Interviewer: What is the target?

Designer: A DUF503 domain-containing protein from a SAR202 cluster bacterium. The binder is a nanobody.

Interviewer: Here are the sequences, with numbering running sequentially along each chain.

Target: MSESTNMHVGTCKIKLFLPMNLNLKGKRRIVKSLSEQIRSRFNVSVSEIENNELWKIATIGIAIISNKIIVLNQTFDQIFSFIESSNHDLNIISHDIEIIS

Starting nanobody: QVQLQESGGGLVQAGGSLRLSCTYSGQIDRIWALGWFRQAPGKERETVATIQRRSGKTQYADAVKGRFTISRDNAKDTVYLEMNSLKPEDTAVYYCASLDTLPGGGDEFNWGQGTQVTVSS

A model of the two together, with the target as the first chain:
């Protein structure tokens, strides 16, 4: 008989619009900077996760673990707010949150 | 799919003004941004201005800030580019584009045919 665990993994894919970015090098710089800012403020894992040929579009993935689903969603909302407030030359197109329990 | 058609290009003297129009039709519910792009001979296509469909947030290339204005009329499914204080360096083919999310989760640009803008000195 196994005990249930209170382990929840939240993942979020965030699609970003970089309308003024000109090339792959610029996209890599923007994504690296954003990822470092997110990691410095939040206890999360962050990586660019889709090979998008459109250099004006980037997708980052974020993973969080918690014993409470509400904490996962609250952290994602804080990350969205951080991105919107801190980065004038990029915009969130969409996001997709999944909870794995 | 989205179809886009530009109009309003032409020949104008430096310092003059033009207004470009772009009507869009088809599966427009997937559009999340509209924009104007331009391409001069021998150069790569560049972003001029964009407008996000839902928020209305606009962004402009540095070269056109304060001179160009992007706007839209939702009743007419039309996006505009008002170009003032035109310079010879603004000479290019101007393209309207939509940025759409595909059903499979990818994204694509849909392009109009382009309209020529020529600014003489």
């Amino acid at each position: 008989m196994s005990e249930s665990t209170n382990m929840h993994v939240g993942t979020c894919k965030i699609k970003l619009f970089l309308p003024m970015n000109l090339n792959l090098k610029g996209k890599r710089r923007i994504v690296k900077s954003l990822s470092e800012q997110i990691r410095s403020r939040f206890n999360v894992s962050v990586s660019e996760i889709e090979n998008n040929e459109l250099w004006k579009i980037a997708t980052i993935g974020i993973a969080i673990i918690s014993n409470k689903i509400i904490v996962l969603n609250q952290t994602f909302d804080q990350i969205f707010s951080f991105i919107e407030s801190s980065n004038h030359d990029l915009n969130i197109i969409s996001h997709d949150i999944e909870i794995i329990s | 799919q989205v179809q886009l058609q530009e109009s309003g290009g032409g020949l104008v003297q430096a310092g003059g003004s033009l207004r470009l129009s772009c009507t869009y039709s088809g599966q427009i519910d997937r559009i999340w941004a509209l924009g104007w792009f331009r391409q001069a001979p021998g150069k790569e296509r560049e972003t001029v201005a964009t407008i996000q469909r839902r928020s209305g947030k606009t962004q402009y290339a540095d070269a056109v800030k304060g001179r160009f204005t992007i706007s839209r009329d939702n009743a007419k499914d039309t996006v505009y580019l008002e170009m003032n204080s035109l310079k010879p360096e603004d000479t290019a083919v101007y393209y309207c584009a939509s940025l759409d999310t595909l059903p499979g989760g990818g994204d694509e640009f849909n392009w109009g045919q382009g309209t020529q803008v020529t600014v003489s000195s």

Where is the site?

Designer: On the target's strands around Lys15, Phe17, Ile57, Asn91 and Ile93, and the neighbouring loops. All structures and binding effects here are inferred by computation, not observed.

Interviewer: So if I introduce T50V and G105F, does predicted binding go down? Thr50 in CDR2 rests on target Phe17, and the Gly105 backbone in CDR3 hydrogen-bonds to target Lys15.

Designer: No, it goes up, and this mutant becomes the parent. Val50 stays on Phe17, Phe105 finds no lasting contact, and binder Gln52 and Lys57 lose hydrogen bonds to target Asn91. The contacts don't explain the gain, and neither substitution can be credited alone.

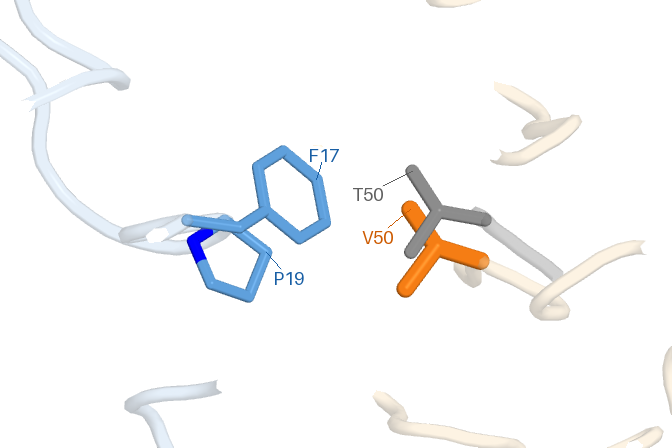
T50V near target Phe17 and Pro19, with the old side chain gray, the new one orange and target residues blue. Each close-up shows one of several predicted models, with close polar atoms joined by dashes; a bond that most other predictions lack is treated as absent in the text.

Interviewer: Gln52 in CDR2 now only grazes target Asn91. With Q52I, would the modelled grip be firmer?

Designer: No, about as firm as before, so the parent stays. Ile52 reaches target Phe17 and binder Lys57 regains its bond to Asn91, without a net benefit.

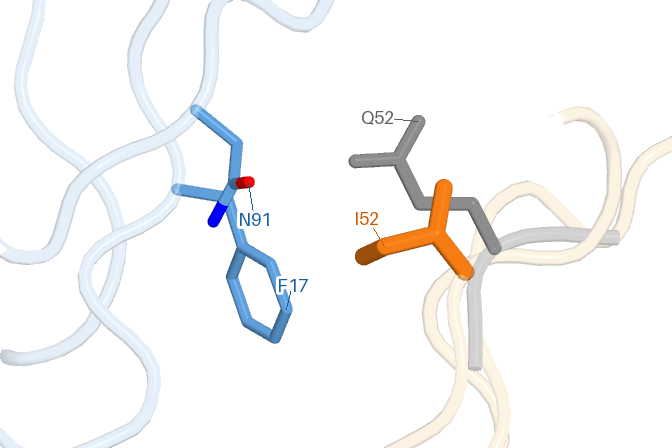
Q52I with target Phe17 and Asn91.

Interviewer: Phe109 in CDR3 lies against target Lys56. Is predicted binding preserved, improved or reduced following F109Q?

Designer: Greatly reduced, and the mutant is discarded. No reliable pose emerges. A polar amide probably cannot replace the ring's nonpolar surface.

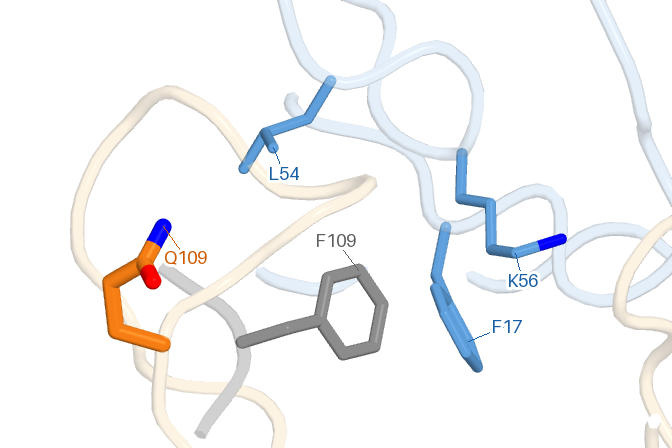
F109Q laid onto the parent's pose, with target Phe17, Leu54 and Lys56.

Interviewer: If I give Gln52, still brushing target Asn91, the substitution Q52R, does computed binding go down?

Designer: Yes, sharply, so we keep the parent. The binder has no convincing placement. Since isoleucine is tolerated, arginine's length or charge may be the problem.

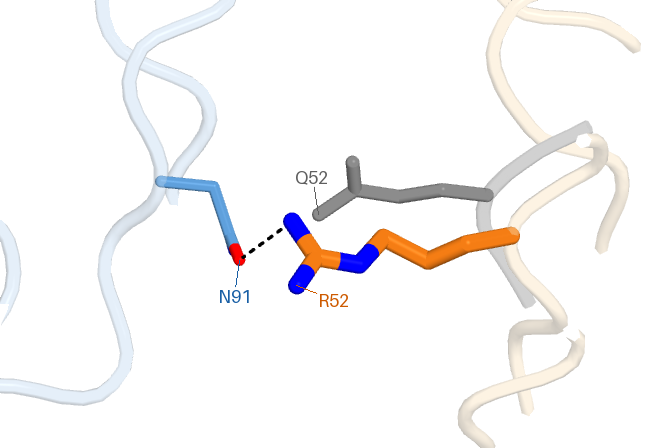
Q52R with target Asn91.

Interviewer: Trp32 in CDR1 covers target Phe17, Asn91 and Ile93, while Asp107 in CDR3 forms a salt bridge with target Lys15. Would W32L with D107W be expected to hold more firmly?

Designer: No, far less firmly, and both are dropped. Without a trustworthy pose or separate mutants, I can't say which does the damage.

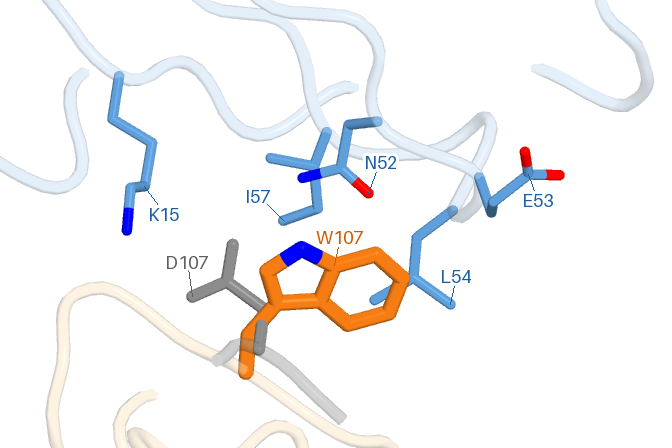
D107W laid onto the parent's pose, with target Lys15, Asn52, Glu53, Leu54 and Ile57.

Interviewer: What about W32P, replacing that same ring over Phe17, Asn91 and Ile93? Is modelled binding preserved, improved or reduced?

Designer: Reduced, so the parent stands. Pro32 touches only Ile93. Binder Ala33 and Gln52 pick up contacts, but framework Thr47 loses its hydrogen bond to target Lys56. Proline's rigid backbone may distort the loop.

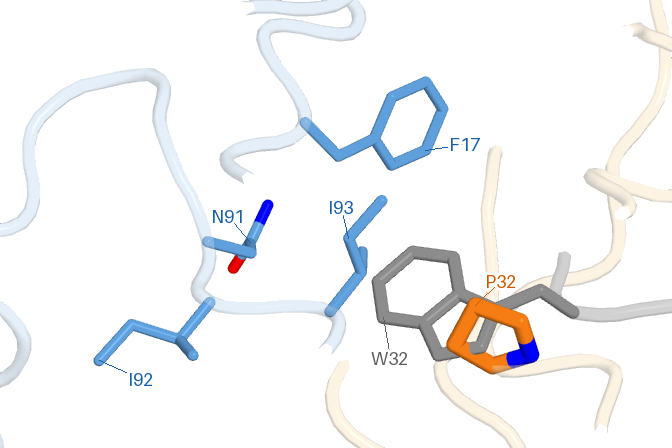
W32P with target Phe17, Asn91, Ile92 and Ile93.

Interviewer: So if I combine W32F and Q52I, changing that tryptophan and the glutamine skimming Asn91, does predicted binding fall?

Designer: No, it rises, giving a new parent. Phe32 keeps the tryptophan's partners and adds target Ile92, while Ile52 meets Phe17 and Asn91. Binder Ala33 reaches Phe17 as Val50 leaves it, and binder Lys57 bonds to the backbone of target His88 and Leu90. Q52I alone is neutral, so the smaller ring seems to help, by itself or by fitting alongside isoleucine.

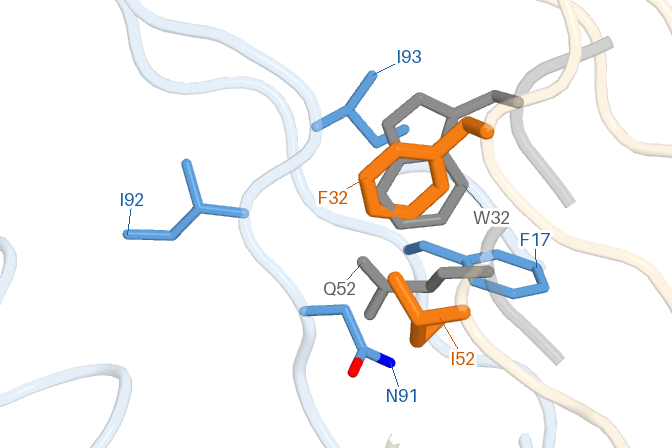
W32F and Q52I with target Phe17, Asn91, Ile92 and Ile93.

Interviewer: Gly106 in CDR3 has no regular partner on the target. Would G106E tighten the computed hold?

Designer: No, it is about the same, and we leave it out. Glu106 finds no partner either, presumably facing solvent.

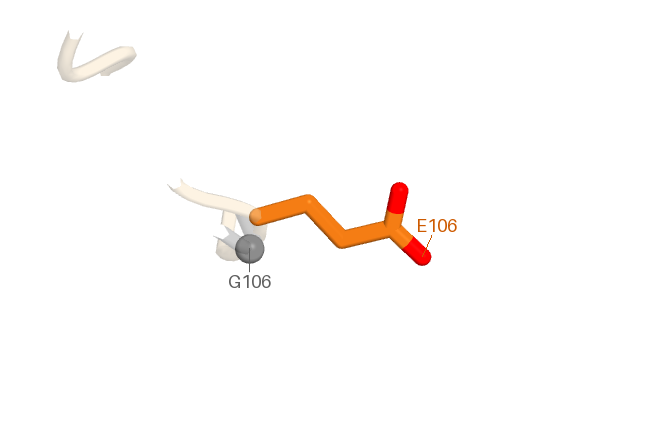
G106E, with no target residue close enough to draw.

Interviewer: Asp107 touches target Lys15 and Ile93 and retains its salt bridge. How does predicted binding fare following D107Y?

Designer: It improves, and this is the new parent. Tyr107 lies against target Lys15, Leu54 and Ile57. Binder Phe37, Leu99 and Phe105 gain contacts, though Thr101 slips off Ile93. Covering this largely nonpolar patch apparently outweighs the charge pair.

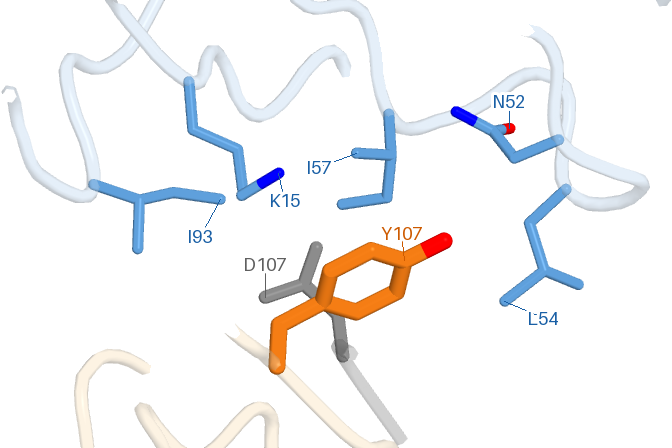
D107Y with target Lys15, Asn52, Leu54, Ile57 and Ile93.

Interviewer: Phe32 spans target Phe17, Asn91, Ile92 and Ile93. If I introduce F32G, does modelled binding go down?

Designer: No, it holds steady, though the parent keeps Phe32. Gly32 hardly reaches Ile93, and binder Lys57 loses its backbone partners. However, binder Arg54 now contacts target Ile92 and forms a salt bridge with target Glu84, which may compensate.

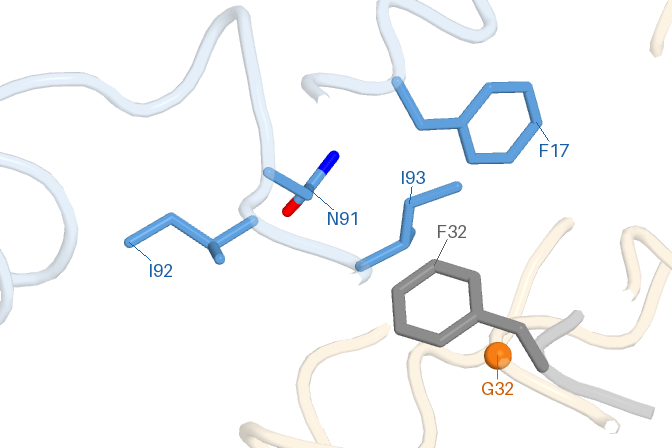
F32G with target Phe17, Asn91, Ile92 and Ile93.

Interviewer: Thr101 in CDR3 just brushes target Ile93. Would T101V be predicted to bind more firmly?

Designer: No, about as firmly, so it isn't adopted. The similarly sized valine makes equally faint contact, suggesting the hydroxyl matters little.

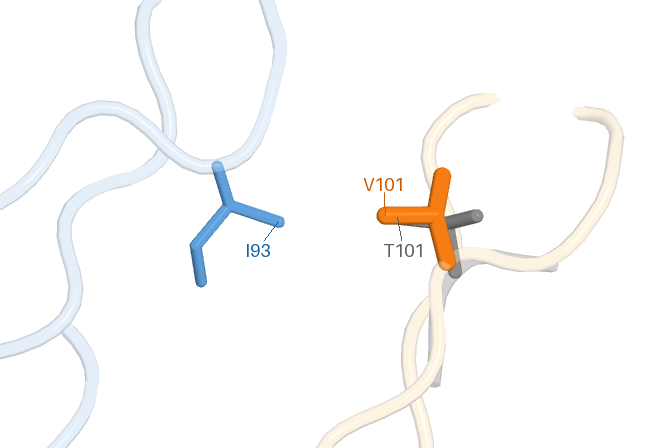
T101V with target Ile93.

Interviewer: Phe105 by now lies across target Lys13, Ile14, Lys15, Thr59, Ser94, His95 and Asp96. Is computed binding preserved, improved or reduced by reverting it with F105G?

Designer: Reduced, so Phe105 stays. Glycine leaves just a light touch on Lys15. In this parent, the ring probably contributes by covering the strand surface, including the lysines' hydrocarbon stems.

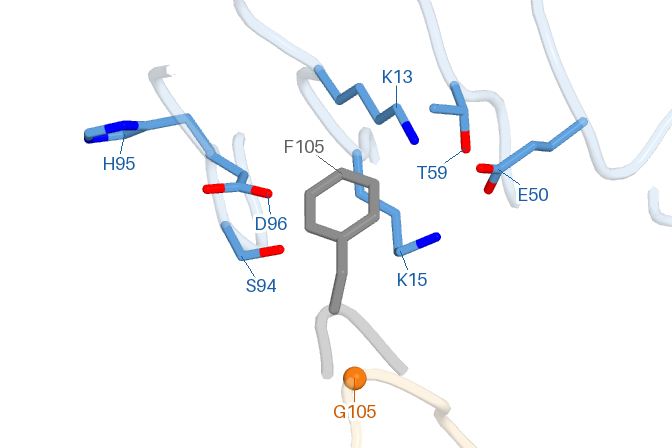
F105G with target Lys13, Lys15, Glu50, Thr59, Ser94, His95 and Asp96.

Interviewer: If I make T101I, where threonine scarcely meets target Ile93, does predicted binding drop?

Designer: No, it holds level, and the parent is unchanged. Ile101 does settle against Ile93, but that contact seems too peripheral to matter.

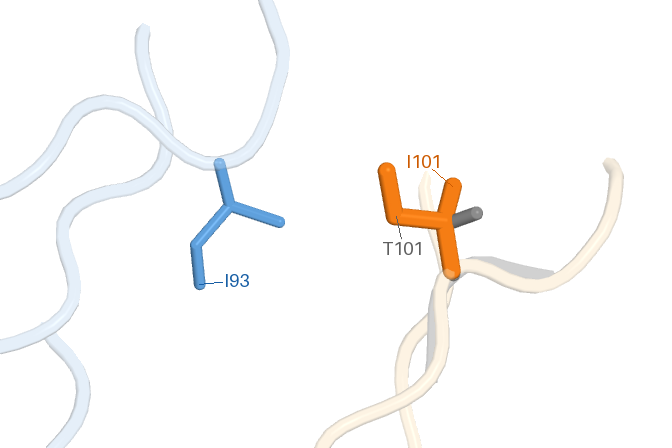
T101I with target Ile93.

Interviewer: Phe32 sits on target Phe17 and Asn91 through Ile93, and Phe109 on target Phe17, Leu54 and Ile57. Would F32K with F109W strengthen the modelled hold?

Designer: No, it weakens, and neither is kept. Lys32 retains only Ile93, and Trp109 only Phe17. A charge beside nonpolar residues or an oversized ring could be responsible, but this mutant can't separate them.

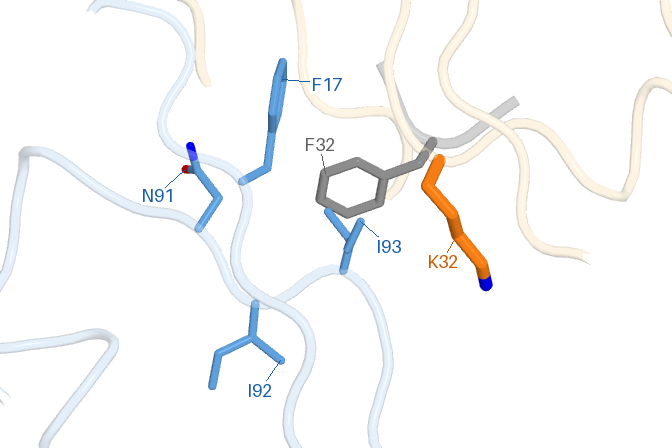
F32K with target Phe17, Asn91, Ile92 and Ile93.

Interviewer: Tyr107 rests on target Lys15, Leu54 and Ile57. Is predicted binding preserved, improved or reduced following Y107V?

Designer: Improved, making this the parent. Val107 keeps Lys15 and Ile57 and trades Leu54 for target Ile93. The position seems to reward nonpolar contact, with a compact side chain fitting better than a ring.

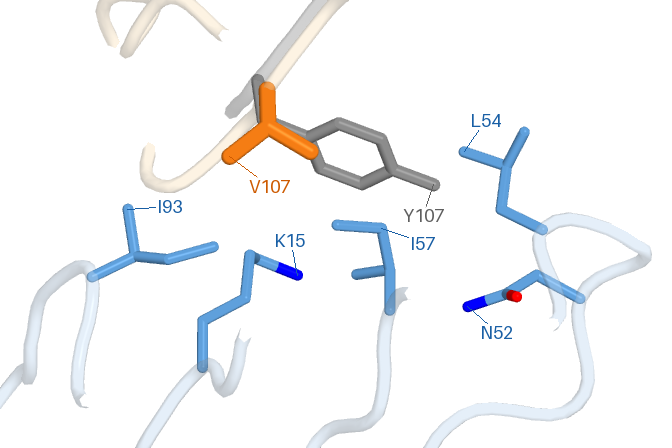
Y107V with target Lys15, Asn52, Leu54, Ile57 and Ile93.

Interviewer: So if I introduce F32Y, adding a hydroxyl to the ring on target Phe17, Asn91, Ile92 and Ile93, does computed binding go down?

Designer: No, it holds steady, and we retain Phe32. Tyr32 hydrogen-bonds to the Ile92 backbone but gives up Asn91, perhaps an even trade.

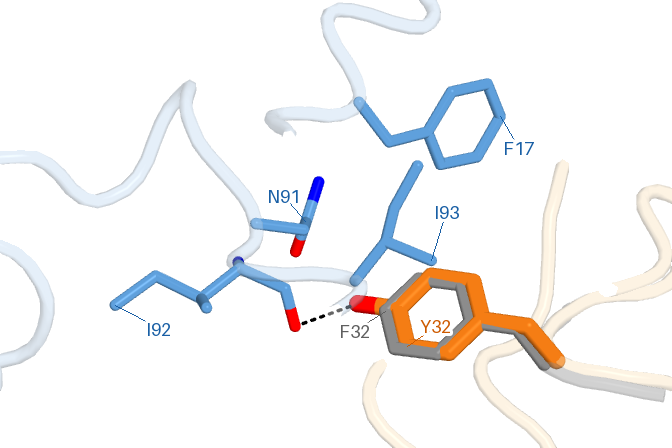
F32Y with target Phe17, Asn91, Ile92 and Ile93.

Interviewer: Which design comes out best overall?

Designer: The one carrying W32F, T50V, Q52I, G105F and D107V. It has a confidently modelled interface and is predicted to bind far better than the start.

Its sequence is: QVQLQESGGGLVQAGGSLRLSCTYSGQIDRIFALGWFRQAPGKERETVAVIIRRSGKTQYADAVKGRFTISRDNAKDTVYLEMNSLKPEDTAVYYCASLDTLPGFGVEFNWGQGTQVTVSS

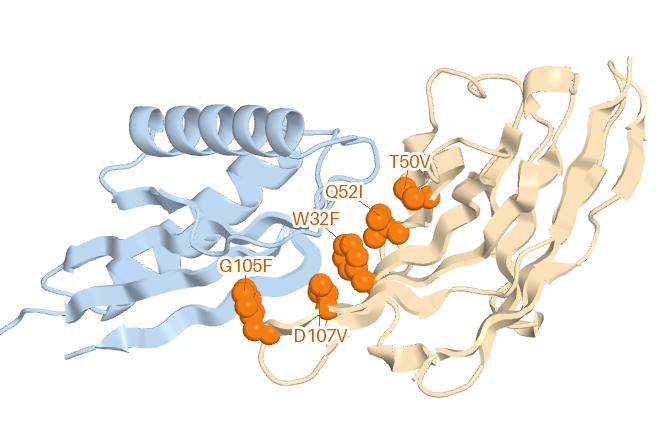
The final complex, with the target pale blue, the binder pale orange and side chains that differ from the start as orange spheres.

Interviewer: What does this target want from a binder?

Designer: The predictions favor a nonpolar surround for target Phe17, supplied by binder Phe32, Ala33, Val50, Ile52, Leu99 and Phe109. In CDR3 they favor phenylalanine at 105 across the strands, phenylalanine at 109, and compact valine at 107 over an aspartate paired with target Lys15. Hydrogen bonds complete the interface, from binder Thr47 to target Pro19 and Lys56, and from binder Lys57 and Gln59 to target Asn91, though substitutions at those positions are untested.

Binder position 32 accepts phenylalanine, tyrosine or even glycine, and the changes tried at 101 and 106 make little difference. The predictions disfavor proline at 32, arginine at 52, glycine at 105 and glutamine at 109, along with the pairs Leu32 with Trp107 and Lys32 with Trp109.